A binder for this site on a bacterial ArsR family transcriptional regulator must satisfy several kinds of chemistry at once: a small hydrophobic patch, exposed backbone groups, and acidic and basic side chains lying close together.

Target sequence: MKVDELTSQLMEEIEPDLLDFIRTKVTSFIKWDLIRFLCKNPNTADTAERLARFAGRSPDAVRPELEEMVQQGLLEVRIIAGIPIYSLSRDKEMRMMVEKFIKACEDRQFRVKVVYHIMRNLAETKEGS

Starting nanobody (VHH): QVQLVESGGGLVQAGGSLRLSCAASGFSRYTASLAWFRRAPGKEREFVAAINWSGDRTFYTDSVKGRFTISRDHAKNTVSLQMNSLRPEDTAVYYCAAAYVARPYIEESDVAYWGQGTRVTVSA

Structure prediction before any mutation:
């Protein structure tokens, strides 16, 4: 069985809406760290610099991830005095999916599947360019 | 600076169809969605439909669900509103908008950039 076929089988056992969320929204480890933090702190509204500190990452690594998360509908942005302030989307369905994802991450086998998905996505991005 | 230009408005009979298009240029990296709003004569501007920047989520006001379809062409940087089964109540100036949020019922305060609008008239 090819690696791609094994990956497809692992992901097929995940509930369809959760699988779609992972495929479209959880595309990097930085995004996963940010989603985890914001789920636990859902009223956070902060700068890229502060969110990077909370995620243990550099601001330069976090900024493009935040911009993608806005484009994907995970985050909202508000410009205050020329400074972008990011917060978790106020869309109820998106918040429910974020909570569902983080709850599912309590299971070790589920986390392994997410790690594998992210690693595959990163490999495909660099090789398929 | 973002510029939005609507086209496709016109006169159509009730039950007919019309397709609005919005060409977008100069987008900000903080744009979360593209949306359509409308202003009927004597009324305030109201949310109609939105599509997030990635194009995978769409949102509609209840009165247009099932009749209107929002779509986006990433290659041409356009957003379209296919309006079917039109009613006289759909008569309005339709505005393209770029917003900082991607959710149902985007408020005017969430809109970063507006187009100039295109008129749609639906005759009985």
């Amino acid at each position: 069985m090819k690696v791609d076929e094994l990956t497809s089988q692992l992901m097929e056992e995940i509930e369809p809406d959760l699988l779609d969320f992972i495929r479209t929204k959880v595309t990097s480890f930085i995004k996963w760290d940010l989603i985890r933090f914001l789920c636990k702190n859902p009223n956070t509204a902060d700068t890229a610099e502060r969110l990077a500190r909370f995620a243990g990452r550099s601001p330069d690594a976090v900024r493009p991830e935040l911009e993608e998360m806005v484009q994907q509908g995970l985050l909202e942005v508000r410009i205050i005095a020329g400074i972008p302030i990011y917060s978790l989307s106020r869309d109820k369905e998106m918040r429910m999916m974020v909570e569902k994802f983080i709850k599912a991450c309590e299971d070790r086998q589920f986390r392994v599947k997410v790690v594998y998905h992210i690693m595959r996505n990163l490999a495909e991005t660099k090789e398929g360019s | 600076q973002v510029q939005l230009v609507e086209s496709g408005g016109g006169l159509v009979q009730a039950g007919g169809s019309l397709r609005l298009s919005c060409a977008a240029s100069g987008f900000s990296r903080y744009t979360a969605s593209l949306a359509w709003f409308r202003r009927a004569p004597g009324k305030e501007r109201e949310f109609v439909a939105a599509i997030n920047w990635s194009g995978d989520r769409t949102f509609y006001t209840d009165s247009v669900k099932g009749r209107f379809t929002i779509s986006r062409d990433h290659a041409k940087n356009t957003v379209s509103l296919q309006m079917n089964s039109l009613r006289p109540e759909d008569t309005a100036v339709y505005y393209c908008a770029a917003a900082y949020v991607a959710r149902p019922y985007i408020e005017e305060s969430d809109v970063a950039y507006w187009g100039q609008g295109t008129r749609v008239t639906v005759s009985a």

Residues are numbered sequentially along each chain, not by an antibody scheme. All structures and outcomes here come from computational prediction rather than laboratory measurement. Each mutant is made from and compared with the current lead, initially the starting nanobody.

Problem: What does A32V/A102L, in CDR1 and CDR3, do?

Solution: It comes out far behind in the prediction. In the lead, binder Ala32 rests against target Val70, while Ala102 grazes target Gly73, Ser89 and Asp91. The mutant cannot be placed reliably on the target. Crowding is plausible, but either change could be responsible.

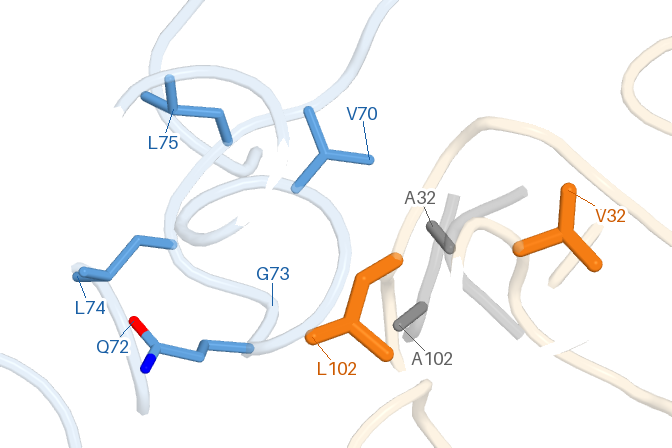
A32V/A102L is overlaid on the lead's pose near target Val70, Gly73 and Leu75, with old side chains gray, new ones orange and target residues blue. In every panel, a dashed line is a polar contact in that particular model; the discussion ignores those that don't recur across predictions.

Problem: How does S54E/R103G, in CDR2 and CDR3, fare?

Solution: It underperforms badly in silico, with no dependable binding mode. Binder Ser54 ordinarily hydrogen-bonds to the backbone of target Gln71. Binder Arg103 forms a salt bridge with target Glu76 and lies against Asp91 and the like-charged Arg90. Disrupting either set of contacts could explain the drop.

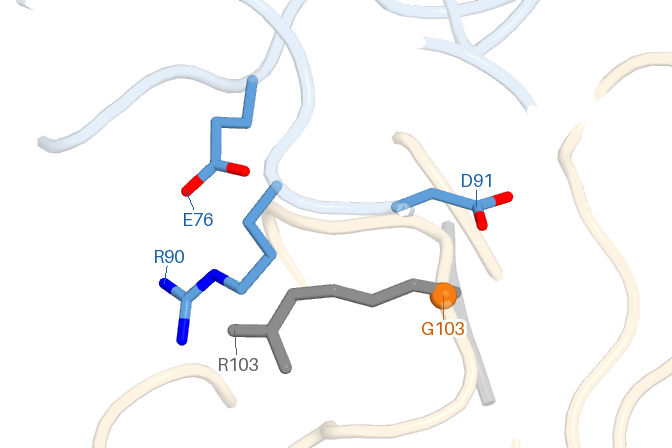
R103G is shown with target Glu76, Arg90 and Asp91.

Problem: What follows from S28D in CDR1?

Solution: Predicted binding is about level, so the lead stays. Neither serine nor aspartate contacts the target consistently here. A backbone hydrogen bond appears between binder Tyr100 and target Val77, without evident benefit.

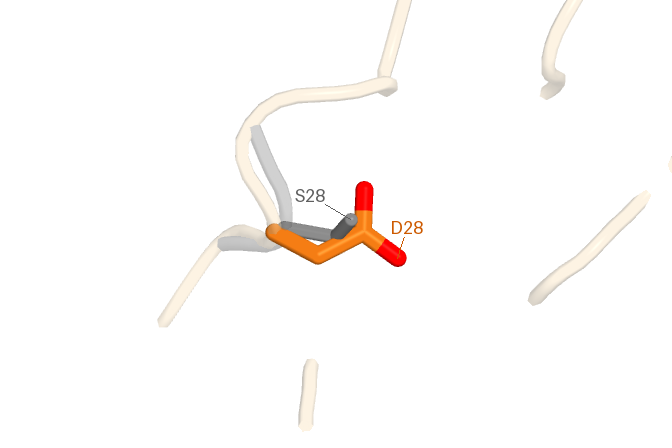
S28D is shown, with no target residue close enough to draw.

Problem: How does R103P in CDR3 compare?

Solution: It is predicted to diminish binding sharply, and its placement is uncertain. Proline cannot reproduce arginine's salt bridge to target Glu76, and its ring may also distort the loop.

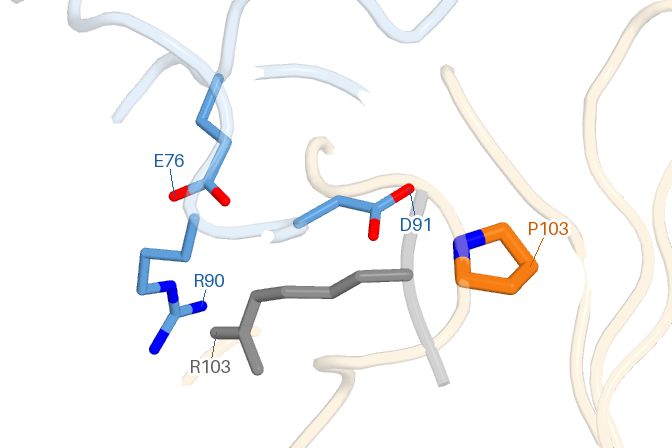
R103P appears beside target Glu76, Arg90 and Asp91.

Problem: What happens with S54N/V101T, in CDR2 and CDR3?

Solution: This mutant falls far behind in the prediction and finds no convincing fit. Asparagine adds bulk where binder Ser54 meets the backbone of target Gln71, and threonine adds a hydroxyl where binder Val101 leans on target Glu76. Their effects cannot be separated.

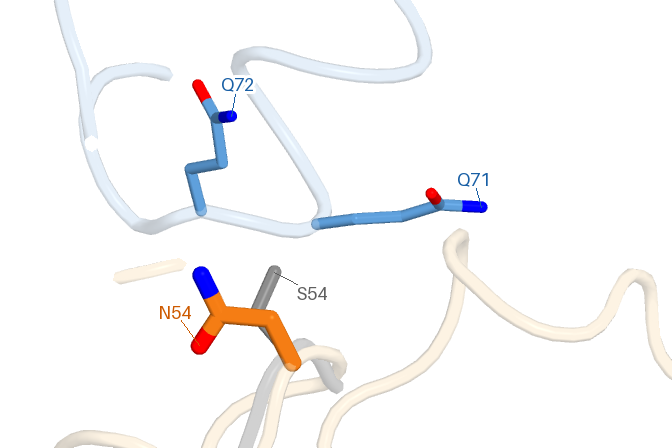
S54N is overlaid on the lead's pose beside target Gln71 and Gln72.

Problem: What is the effect of A102R in CDR3?

Solution: In silico it underperforms by a wide margin. The alanine only brushes the target, yet arginine leaves no reliable complex to inspect. Light contact may conceal a space too tight for a long side chain.

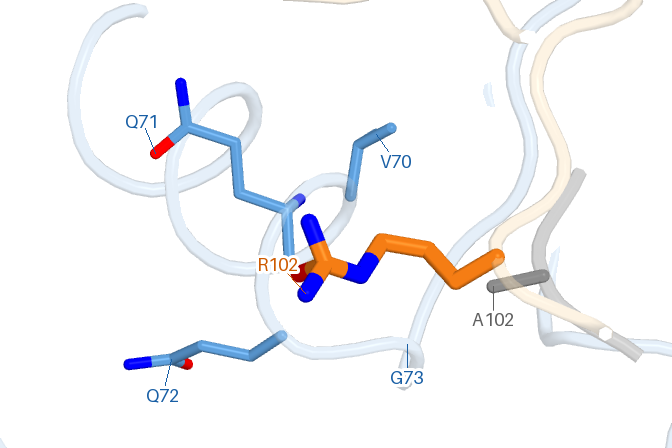
A102R is drawn with target Val70, Gln71, Gln72 and Gly73.

Problem: Where does T31V/R103N, in CDR1 and CDR3, land?

Solution: It lands far behind in the prediction, without a trustworthy pose. Binder Thr31 merely skims target Val70 and Gln71, whereas binder Arg103 supplies a salt bridge that neutral asparagine cannot. That casts suspicion on R103N, though this pair alone cannot settle it.

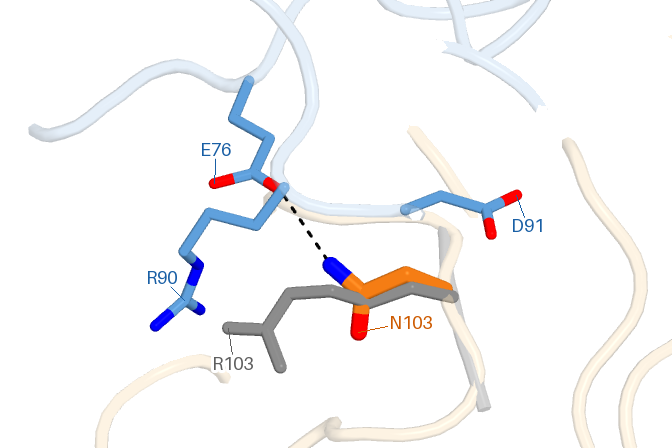
R103N is shown with target Glu76, Arg90 and Asp91.

Problem: What does T31V do alone?

Solution: It roughly ties in silico and is not kept. Valine, similar in shape to threonine, skims target Val70 and Gln71 just as lightly, and the backbones of binder Tyr100 and target Val77 again pair. This points to R103N as the source of the preceding loss.

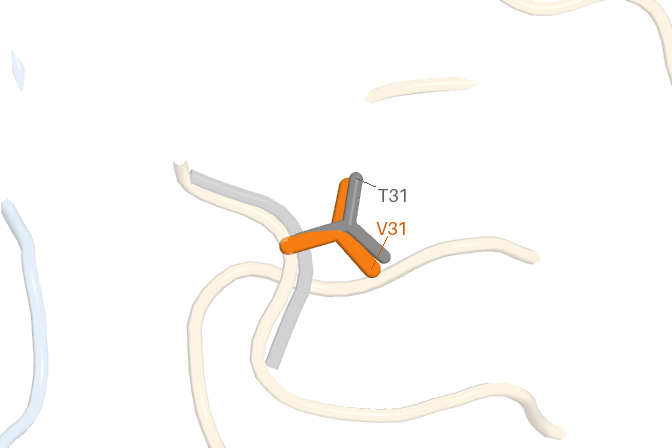
T31V appears with no target residue near enough to draw.

Problem: How does P104R in CDR3 fare?

Solution: It is predicted to diminish binding. Proline's slight contact with target Asp91 disappears, as does hydrogen bonding from binder Ser54 to target Gln71. Proline's rigidity may help seat the nanobody, so that replacing it is felt even in CDR2.

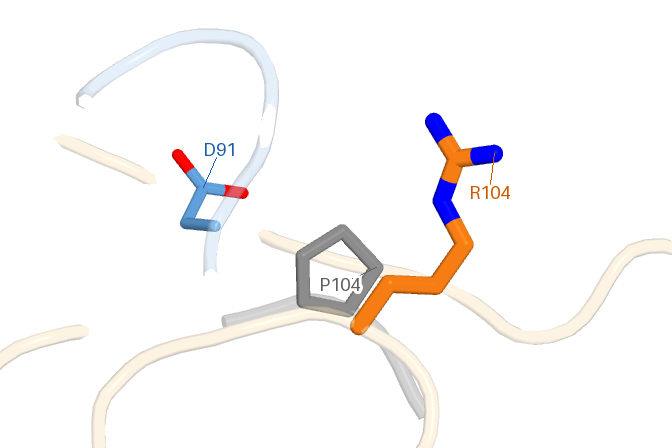
P104R is drawn beside target Asp91.

Problem: What comes of A102P in CDR3?

Solution: The mutant underperforms severely in silico. Alanine's light contacts give way to an unresolved binding mode. Although compact, proline removes a backbone NH and restricts the loop's shape, either of which may matter here.

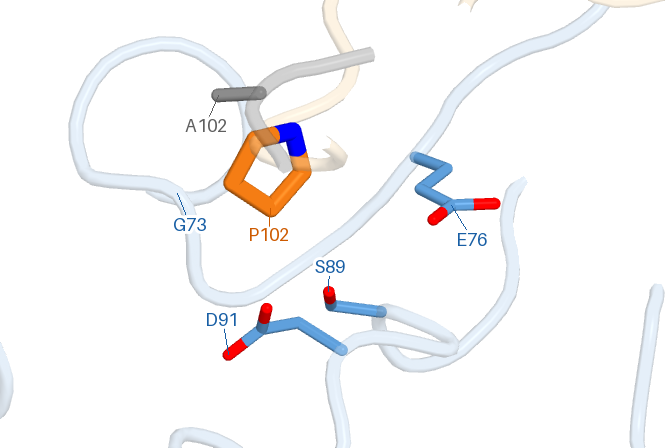
A102P is shown among target Gly73, Glu76, Ser89 and Asp91.

Problem: How does T31V/Y105D, in CDR1 and CDR3, compare?

Solution: It comes out far ahead in the prediction, and both changes pass into the current lead. Binder Val31 still skims target Val70 and Gln71, and neither Tyr105 nor Asp105 holds a steady target contact. The backbone bond from binder Tyr100 to target Val77 forms, but it also formed with T31V alone, which brought no gain. Y105D therefore makes the difference, at least alongside Val31. The contacts do not explain why; an effect on loop shape or overall charge is possible.

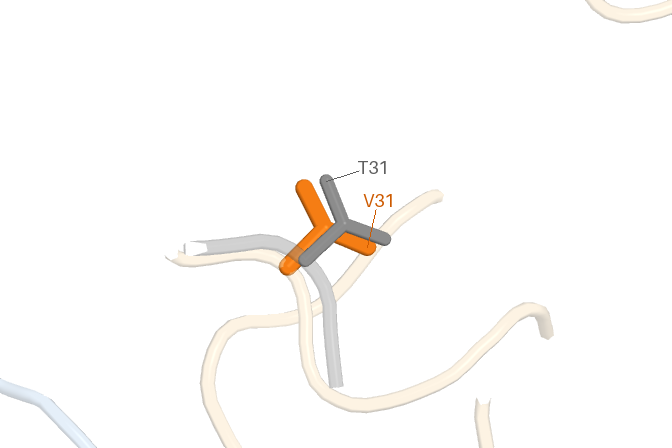
T31V is shown, with no target residue within drawing range.

Problem: What does A102N in CDR3 do to this lead?

Solution: It is predicted to diminish binding greatly. Where alanine grazed target Ser89 and Asp91, asparagine meets target Gly73 and hydrogen-bonds to the backbone of Gln71. Binder Arg103 and Pro104 gain packing, and binder Glu107 gains a salt bridge to target Arg90. However, binder Asn52 and Ser54 lose their hydrogen bonds to the backbone of target Gln72 and Gln71. The larger residue seems to displace CDR2, consistent with the poor showing of the other replacements for Ala102.

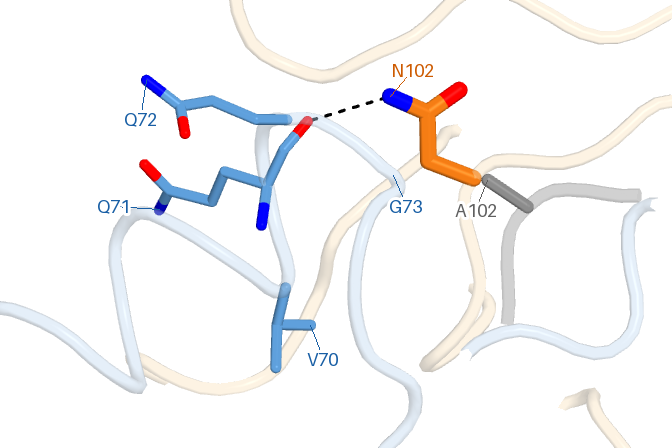
A102N is drawn with target Val70, Gln71, Gln72 and Gly73.

Problem: What happens with Y30L/V31Q in CDR1?

Solution: The pair comes out well behind in the prediction, a large loss that leaves no credible pose. Binder Tyr30 covers target Val77, Ile79 and Pro84, a patch that leucine may cover less fully. Glutamine might also fit poorly by target Val70 and Gln71, so neither change takes sole blame.

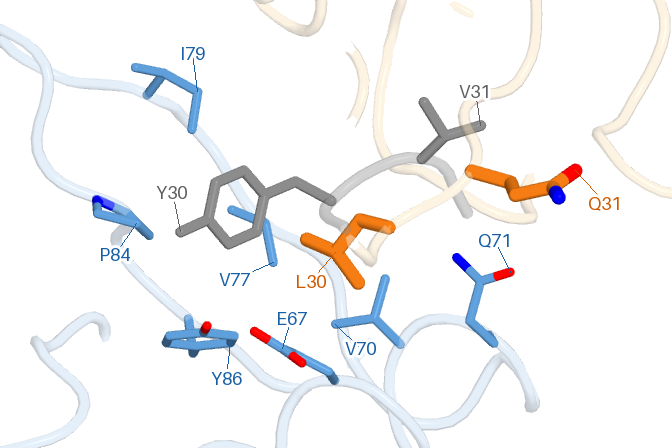
Y30L/V31Q appears with target residues including Val70, Gln71, Val77, Ile79 and Pro84.

Problem: What is the effect of R103Y in CDR3?

Solution: It underperforms heavily in silico and cannot be positioned with confidence. Tyrosine offers bulk but no positive charge for target Glu76, and its stiff ring may fit poorly where arginine lies along target Arg90 and Asp91.

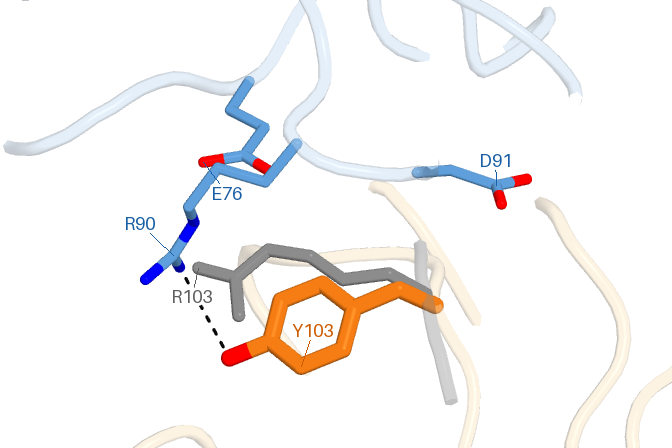
R103Y is shown beside target Glu76, Arg90 and Asp91.

Problem: Where does Y30R/F59V, in CDR1 and CDR2, land?

Solution: The prediction puts it far behind. Binder Arg30 keeps contact with target Val77 and forms a salt bridge to Glu67, but abandons Ile79 and Pro84. Binder Val59 loses phenylalanine's faint contact with target Asp91. The nanobody shifts: CDR1 gains contacts with target Gln71, while binder Arg29 loses its own bridge to Glu67 and CDR2 loses hydrogen bonding to the target backbone. The exchange appears unfavorable, though neither change is isolated.

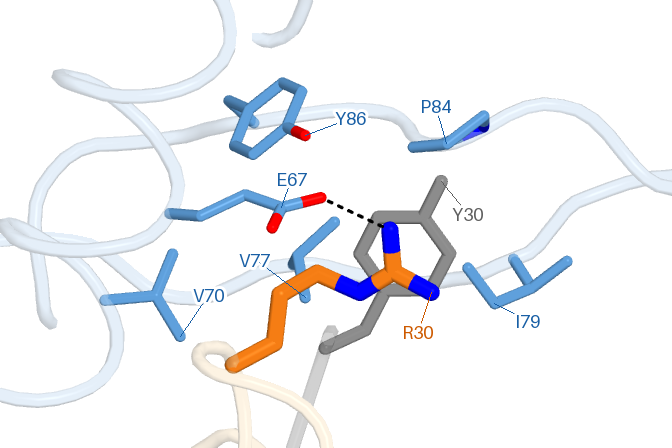
Y30R is drawn with target residues including Glu67, Val77, Ile79 and Pro84.

Problem: How does V101A in CDR3 fare?

Solution: It is predicted to boost binding, and the mutant becomes the current lead. Alanine rests against target Glu76 just as valine did, so the contacts offer no clear reason. Perhaps a small, unbranched side chain sits more easily against this target strand.

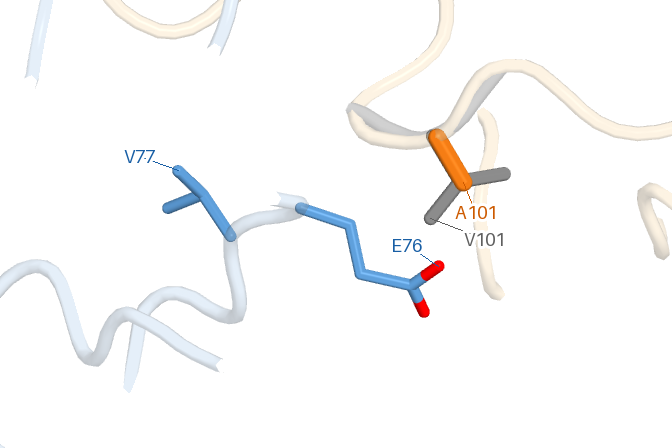
V101A is shown with target Glu76 and Val77.

Problem: What does R103G in CDR3 do by itself?

Solution: It underperforms the current lead in silico. Glycine gives up the salt bridge to target Glu76 and the packing against Asp91, and only brushes Arg90. Binder Arg57 moves its packing from target Met94 to Glu93, and binder Phe59 settles against target Asp91, apparently without making up the loss.

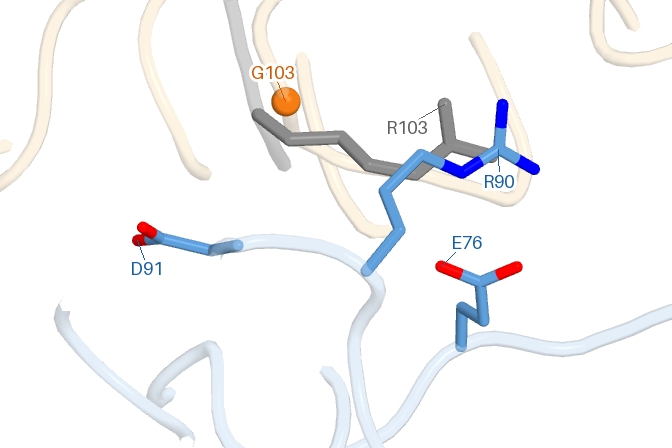
R103G appears beside target Glu76, Arg90 and Asp91.

Problem: What follows from Y100R in CDR3?

Solution: It comes out about even in the prediction and is not adopted. Arginine preserves tyrosine's backbone hydrogen bond to target Val77 and its contacts with Val77 and Ile79, while binder Arg103 adds packing against target Glu76. Arginine's hydrocarbon stem can probably stand in for the ring.

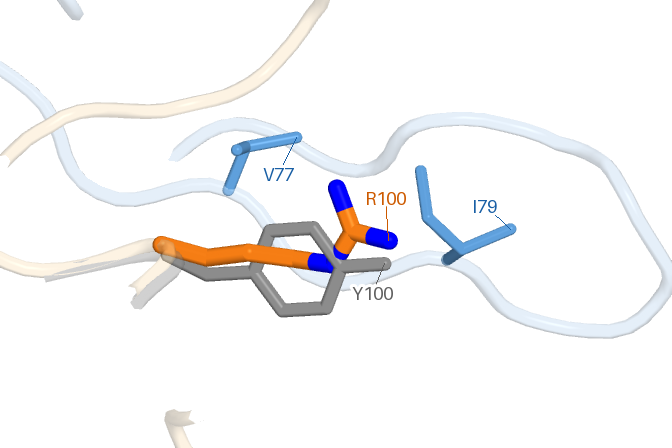
Y100R is drawn with target Val77 and Ile79.

The best design overall is T31V/V101A/Y105D, which far outperforms the starting nanobody in silico and has a confidently modelled interface.

Final sequence: QVQLVESGGGLVQAGGSLRLSCAASGFSRYVASLAWFRRAPGKEREFVAAINWSGDRTFYTDSVKGRFTISRDHAKNTVSLQMNSLRPEDTAVYYCAAAYAARPDIEESDVAYWGQGTRVTVSA

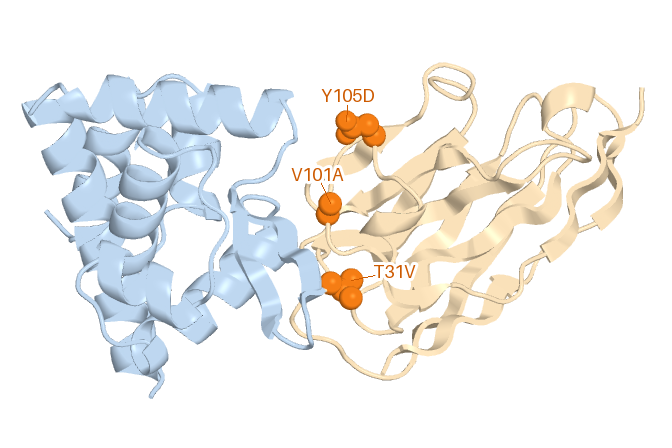
The final complex shows the target in pale blue and the binder in pale orange, with side chains that differ from the start as orange spheres.

Against this target, the predictions favor a CDR1 with aromatic Tyr30 over target Val77, Ile79 and Pro84, small Ala32 against target Val70, and Arg29 paired with target Glu67. In CDR2, Asn52 and Ser54 hydrogen-bond to the target backbone at Gln72 and Gln71, and Trp53 lies against Gln71. Binder Asp56 pairs with target Lys25, and binder Arg57 with target Asp91 and Glu93. None of these binder positions is changed alone, so their individual importance is inferred.

In CDR3, the predictions favor a residue at 100 that can pair with and lie along the target strand, as tyrosine and arginine both do. They also favor alanine at 101 and 102, Arg103 to meet target Glu76, proline over arginine at 104, and aspartate over tyrosine at 105 despite its lack of steady contact. They argue against enlarging binder Ala102, replacing Arg103, or gaining new contacts at the expense of CDR2's hydrogen bonds to the target backbone.